# Mutating a minibinder against a DUF4351 protein

The target is a DUF4351 domain-containing protein from Moorena, and the sequence used here may be just one domain of it.

Target sequence: MQESVVYQRIIRQGLEQGKRNEVKLIIRLLNRRLGQINPQLQNQIEELSFDQLEDLGEALLDFETEVDLTNWLHQFRDK

The starting design is an 83-residue minibinder: DIIDILIQKYHFYRLYFRMARKVIRRLRRIVEHAHDHDHDDDDDVGKRIEKLVRSFYEIVEVFKEMFRPLRRELFYILFEFLN

In silico complex, binder last:
Amino acid sequence: MQESVVYQRIIRQGLEQGKRNEVKLIIRLLNRRLGQINPQLQNQIEELSFDQLEDLGEALLDFETEVDLTNWLHQFRDK
Amino acid sequence: DIIDILIQKYHFYRLYFRMARKVIRRLRRIVEHAHDHDHDDDDDVGKRIEKLVRSFYEIVEVFKEMFRPLRRELFYILFEFLN
């Protein structure tokens, strides 16, 4: 029980920092490919889960305009 | 300390490798398609390959920029641990 609490805290800290790093990577790639994107879209990306961020990383390889990003993000709001 | 850094590194590498793997899979598909009957579109195939190679370079460049700070921090921790 005490080991579980300590490990859960350490894991949570690593996950939070890891998510910030993935968001930063995704934003940099989007900026390079699409130009500076709308801050509102950046906020939506920051709210994604790890699995969603990694799905976005694969999807952005197909993006040509900011509309492509907006359409992709919109799918998760309808579902 | 070191566990949270390893967790950060794991997710960062996982994202990187998923993106790189997708680029490689697409390159293989383009090469396999070019061996079929549609070989007459060589200019289009070359442009698609160039786009994918450029995408791969973008991924590598961004990863290098972000990995450098993590690499330095990891080396410092390892030096302390070994000494």

The site is mostly helical. Its nonpolar residues include target Ile10, Ile11, Leu15, Leu25, Ile26, Leu29, Phe50 and Leu61. It also has an acidic stretch, from Asp51 to Asp62, and a basic group of Arg28, Arg32 and Arg33.

All structures and binding outcomes here come from computation, not experiment. Each variant is built on and compared with the reference, the best design so far. Mutations always refer to the binder.

## 1. H11L+R26I+I59F

How does the binder respond to three nonpolar replacements?

Result: The variant is predicted to bind more weakly. In the reference, binder His11 rests on target Leu15 and Phe50, binder Arg26 forms a salt bridge with target Asp62, and binder Ile59 grazes target Leu29 and Leu61. The variant cannot be placed reliably, so no one mutation can be blamed.

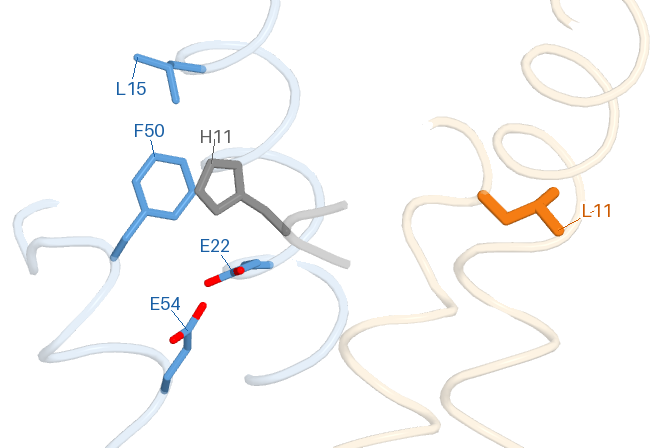
H11L, with the variant overlaid on the reference pose, shows the old side chain in gray, the new in orange, and target Leu15, Glu22, Phe50 and Glu54 in blue. Dashes in these pictures mark polar contacts in a single prediction; the text follows the consensus of the predictions, so the two can differ.

## 2. D1S+E61D

What follows from changing the first residue and shortening an acid on helix 2?

Result: Predicted affinity is higher. Binder Glu61 only brushed target Arg32, whereas Asp61 forms a salt bridge with it. Binder Ser1 adds a faint touch on target Ile10. The charge pair seems the likelier contributor, though it is not tested alone. Both mutations carry forward.

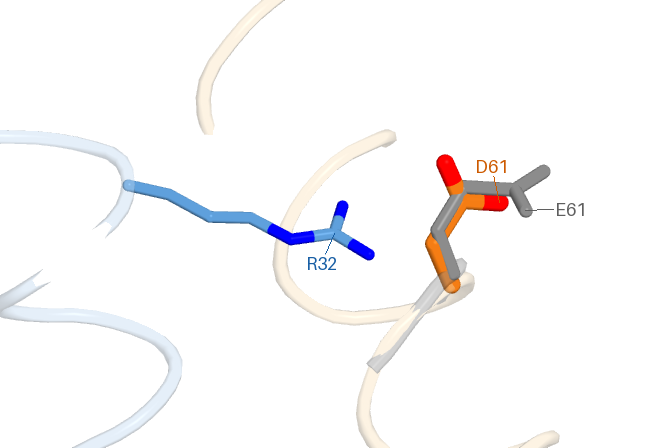
E61D is shown beside target Arg32.

## 3. R26Y+I59T

What do an aromatic ring at 26 and a small polar group at 59 do?

Result: This is a poorer predicted binder, with no dependable pose. The mutations remove the charge facing target Asp62 and an isoleucine lying against target Leu29. Both weaker variants so far alter these two positions together, leaving their roles unresolved.

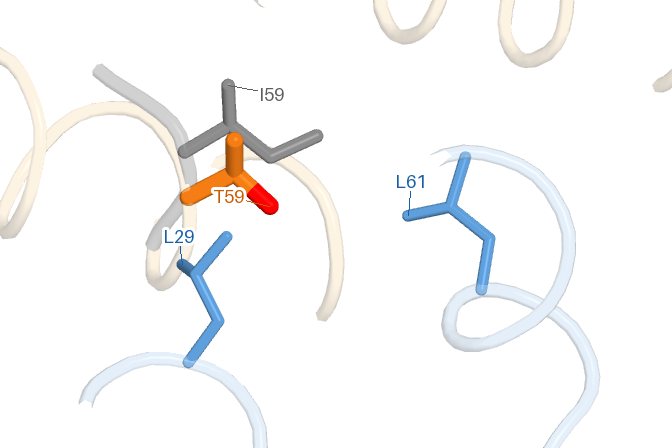
I59T is shown with target Leu29 and Leu61.

## 4. R26M+E58D

How does methionine at 26 fare alongside a shorter acid at 58?

Result: The pair is predicted to bind more tightly. Binder Met26 trades the salt bridge to target Asp62 for packing against target Leu61, so that bridge is dispensable here. Binder Glu58 had only marginal contacts, while Asp58 lies against target Arg32 and pairs with its charge. Either change could help, and both join the reference.

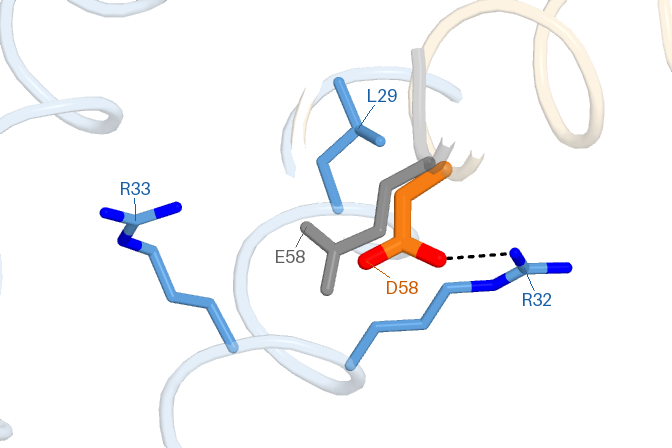
E58D is shown with target Leu29, Arg32 and Arg33.

## 5. D58F+D61G

What happens when two aspartates become phenylalanine and glycine?

Result: Predicted affinity is much lower. Binder Phe58 reaches target Leu29, Arg32, Leu60 and Leu61, but Gly61 makes no lasting contact. Both salt bridges to target Arg32 vanish, as does the hydrogen bond from binder Ser55 to target Arg33. The added packing apparently cannot repay these losses, and glycine may also loosen the helix.

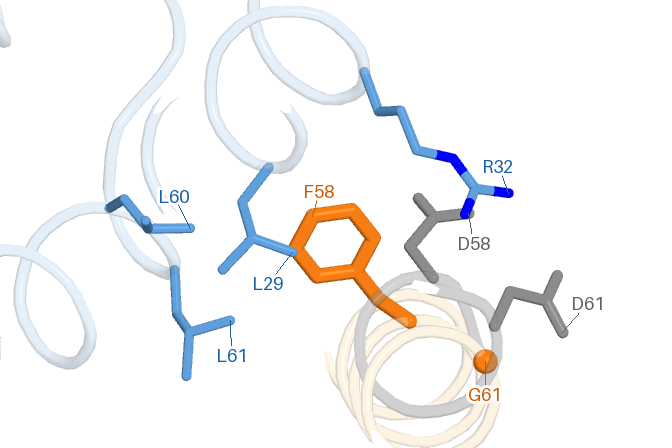
D58F and D61G are shown with target Leu29, Arg32, Leu60 and Leu61.

## 6. I3T+D61L

What if position 3 becomes polar and position 61 nonpolar?

Result: The variant is a poorer predicted binder. Binder Ile3 covered target Tyr7 and Ile10, contacts that Thr3 does not sustain. Binder Leu61 finds target Leu29 but cannot form the salt bridge to target Arg32. Either loss could account for the decline.

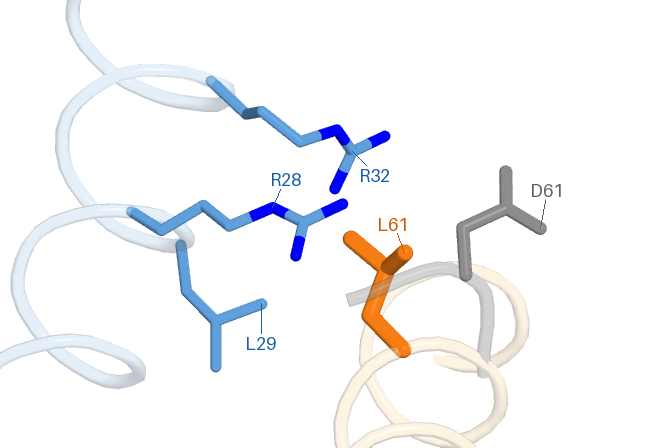
D61L is shown with target Arg28, Leu29 and Arg32.

## 7. K22D+V62M

How do a charge reversal and a longer nonpolar side chain combine?

Result: Binding is predicted to be far weaker, and the pose is uncertain. Binder Lys22 lay along target Glu58 and Leu61, hydrogen bonded to the Glu58 backbone and paired with target Asp62. An aspartate would probably be repelled there. Methionine also replaces the compact binder Val62, which nestled among target Leu25, Arg28, Leu29 and Arg32.

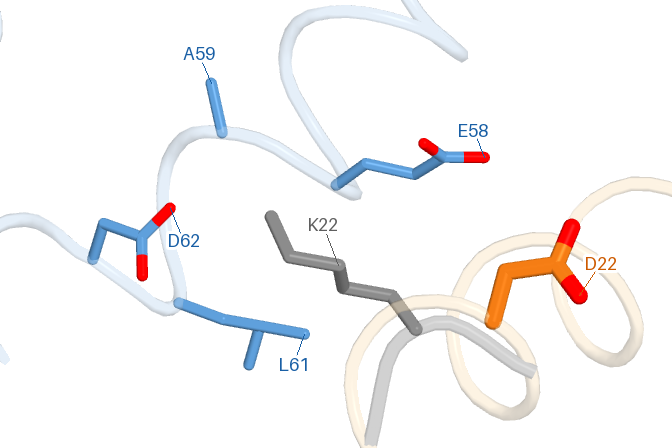
K22D, with the variant overlaid on the reference pose, is shown with target Glu58, Ala59, Leu61 and Asp62.

## 8. D4S+H11V

What is the effect of two smaller residues on helix 1?

Result: Predicted affinity is about the same. Binder Ser4, like the aspartate before it, only skims the target. Binder Val11 keeps the contact with target Phe50 and exchanges target Leu15 for Gly18 and Glu22, suggesting that histidine is not essential. Neither mutation is kept from this variant.

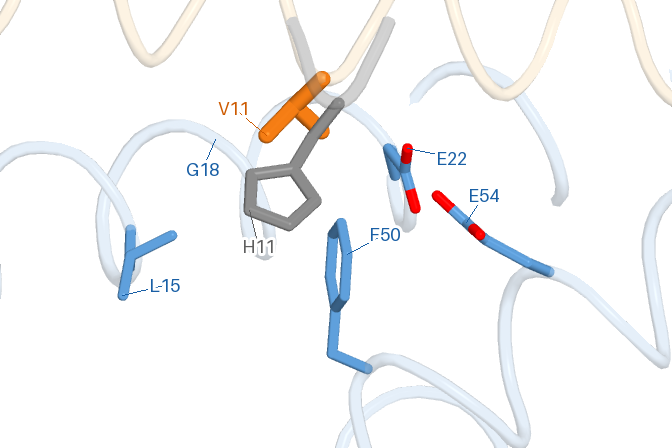
H11V is shown with target Leu15, Gly18, Glu22, Phe50 and Glu54.

## 9. M19Q+E65R

What comes of an amide at 19 and a positive charge at 65?

Result: The variant is predicted to bind much more weakly and has no trustworthy pose. Binder Met19 sat against target Leu29, Gly57 and Leu60, where glutamine might bury unpaired polar groups. Binder Glu65 paired with target Arg28, which an arginine could repel. The two effects cannot be separated.

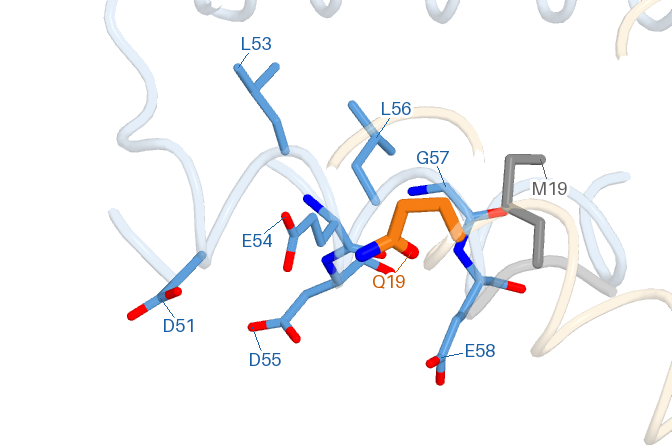
M19Q, with the variant overlaid on the reference pose, is shown with target Asp51 and Leu53 through Glu58.

## 10. R14H+V23Y

How does helix 1 respond to two new rings?

Result: This is a far poorer predicted binder, again without a reliable placement. Binder Arg14 bridged target Asp51 and Glu54, a role that the shorter, mostly neutral histidine is unlikely to fill. Binder Val23 had only slight contact with target Leu61, and the bulkier tyrosine could cause crowding.

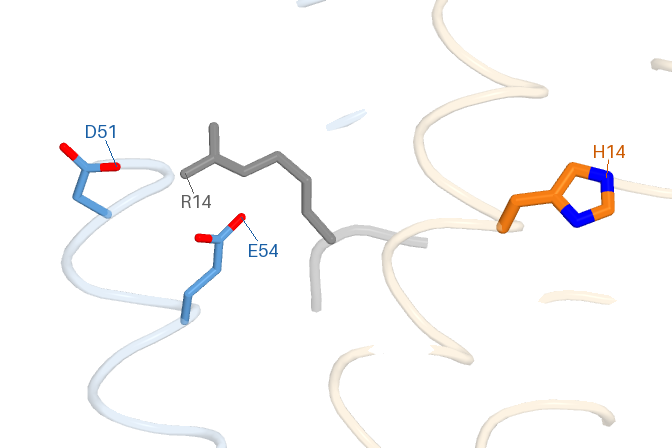
R14H, with the variant overlaid on the reference pose, is shown with target Asp51 and Glu54.

## 11. I7L+V62I

What do two conservative nonpolar swaps change?

Result: Predicted affinity falls. Binder Ile7 touched target Ile11, Gly14 and Leu15, but Leu7 retains only Leu15. Binder Ile62 keeps target Leu25 and Leu29 while losing Arg28 and Arg32. Since the chemistry scarcely changes, shape probably matters at one or both positions.

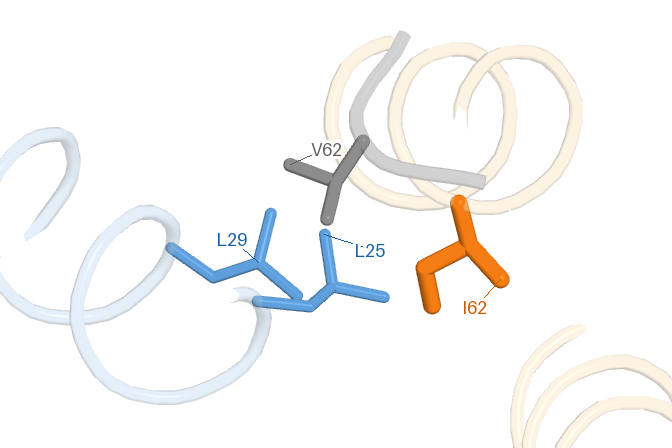
V62I, with the reference binder overlaid on the new pose, is shown with target Leu25 and Leu29.

## 12. M26I+L70Q

What about a branched residue at 26 and a polar one at 70?

Result: Predicted binding is essentially unchanged, so the reference stays. Binder Ile26 meets target Leu61 just as methionine did, and position 70 has no persistent contact before or after. Isoleucine is thus tolerated at 26 here, hinting that the other mutations in variant 1 caused its decline.

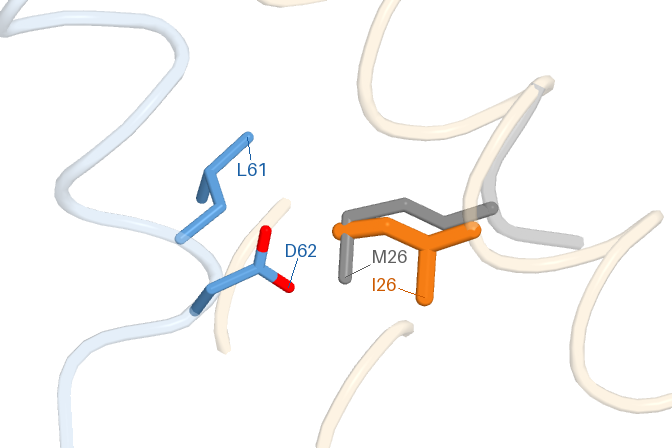
M26I is shown with target Leu61 and Asp62.

## 13. D4S+L15F+M66H

How does a phenylalanine at 15 fare with serine at 4 and histidine at 66?

Result: The combination is predicted to bind more tightly. Binder Phe15 preserves leucine's contacts with target Glu22, Leu25, Ile26 and Glu54 and extends to Gly57. Binder Ser4 remains peripheral, while His66 gives up methionine's packing on target Asn21, Lys24, Leu25 and Arg28. Elsewhere, binder Arg21 and Lys51 gain salt bridges to target Glu58 and Asp62, respectively. Fuller packing by the ring is a plausible but unisolated cause. All three mutations carry forward.

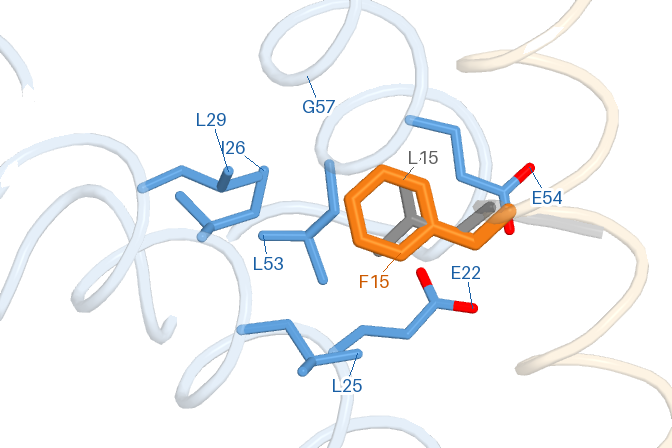
L15F is shown with target Glu22, Leu25, Ile26, Leu29, Leu53, Glu54 and Gly57.

## 14. Y57K+E65P

What happens when helix 2 receives a lysine and a proline?

Result: This is a better predicted binder, and it becomes the reference. Binder Lys57 grazes target Arg32 as tyrosine did. Binder Glu65 had by now only a faint contact with target Arg28, and Pro65 has no steady one. These contacts do not explain the gain, especially as proline usually disrupts helices.

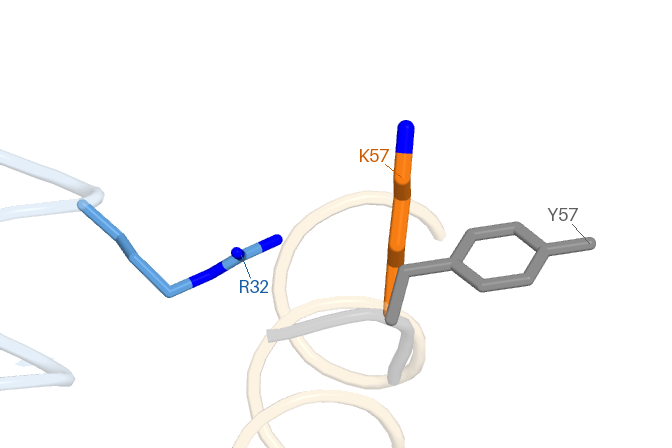
Y57K is shown beside target Arg32.

## 15. R54H+V62M

What follows from histidine at 54 together with methionine at 62?

Result: Predicted affinity drops sharply. Binder His54 ends arginine's close approach to the like-charged target Arg33, but also its packing there. Binder Met62 keeps valine's contacts and adds target Arg32, while binder Arg21 loses its bridge to target Glu58. More contact at 62 need not mean a better fit. Every variant enlarging Val62 is predicted to be weaker, although each carries another mutation.

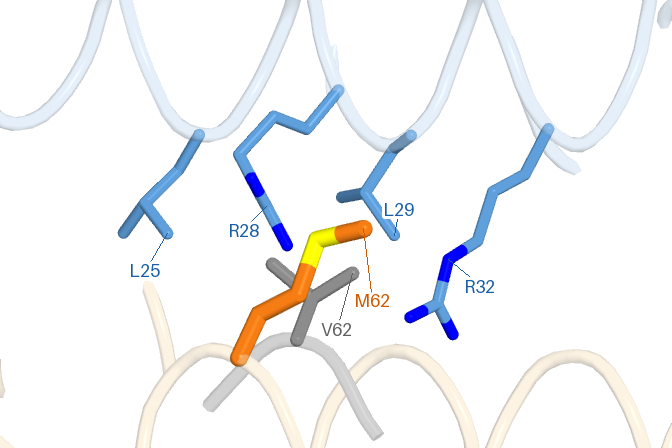
V62M is shown with target Leu25, Arg28, Leu29 and Arg32.

## 16. I7N+F12Y+D58Y

How does the binder take an asparagine and two tyrosines?

Result: It is predicted to bind far more weakly, and no pose is convincing. The mutations make binder Ile7 polar beside target Ile11 and Leu15, add a hydroxyl to binder Phe12 beside target Leu25, and remove the acid pairing with target Arg32 and Arg33. Any could contribute, though the outcome echoes the aromatic replacement at 58 in variant 5.

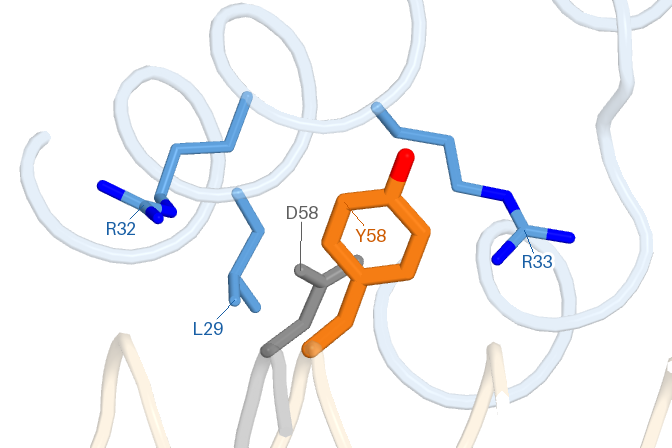
D58Y is shown with target Leu29, Arg32 and Arg33.

## The final design and what the target favors

Variant 14 is the best overall. It carries D1S+D4S+L15F+R26M+Y57K+E58D+E61D+E65P+M66H, has a confidently modelled interface, and is predicted to bind far more tightly than the starting design.

Final sequence: SIISILIQKYHFYRFYFRMARKVIRMLRRIVEHAHDHDHDDDDDVGKRIEKLVRSFKDIVDVFKPHFRPLRRELFYILFEFLN

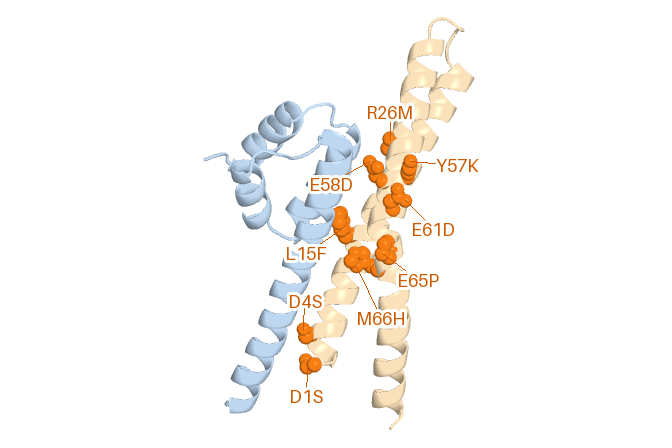
The final complex shows the target in pale blue, the binder in pale orange, and side chains that differ from the start as orange spheres.

Because mutations always come in groups, these preferences are inferences. The predictions favor well-fitted nonpolar side chains: binder Ile3 and Ile7 against the target's Tyr7 to Leu15 stretch, Phe12 and Phe15 around target Leu25, Met19 near target Gly57 and Leu61, and a compact Val62 against target Leu25 and Leu29. Binder position 11 accepts histidine or valine, and 26 accepts methionine or isoleucine.

They also favor matching both charged patches. Binder Arg14, Arg18, Arg21, Lys22 and Arg25 face the target's acidic stretch. The short acids at binder 58 and 61 pair with target Arg32, and Asp58 also reaches target Arg33.

The predictions argue against removing those aspartates, losing the positive charge at binder 14 or 22, putting polar residues at 3, 7 or 19, and enlarging 62, even when the replacement touches more of the target.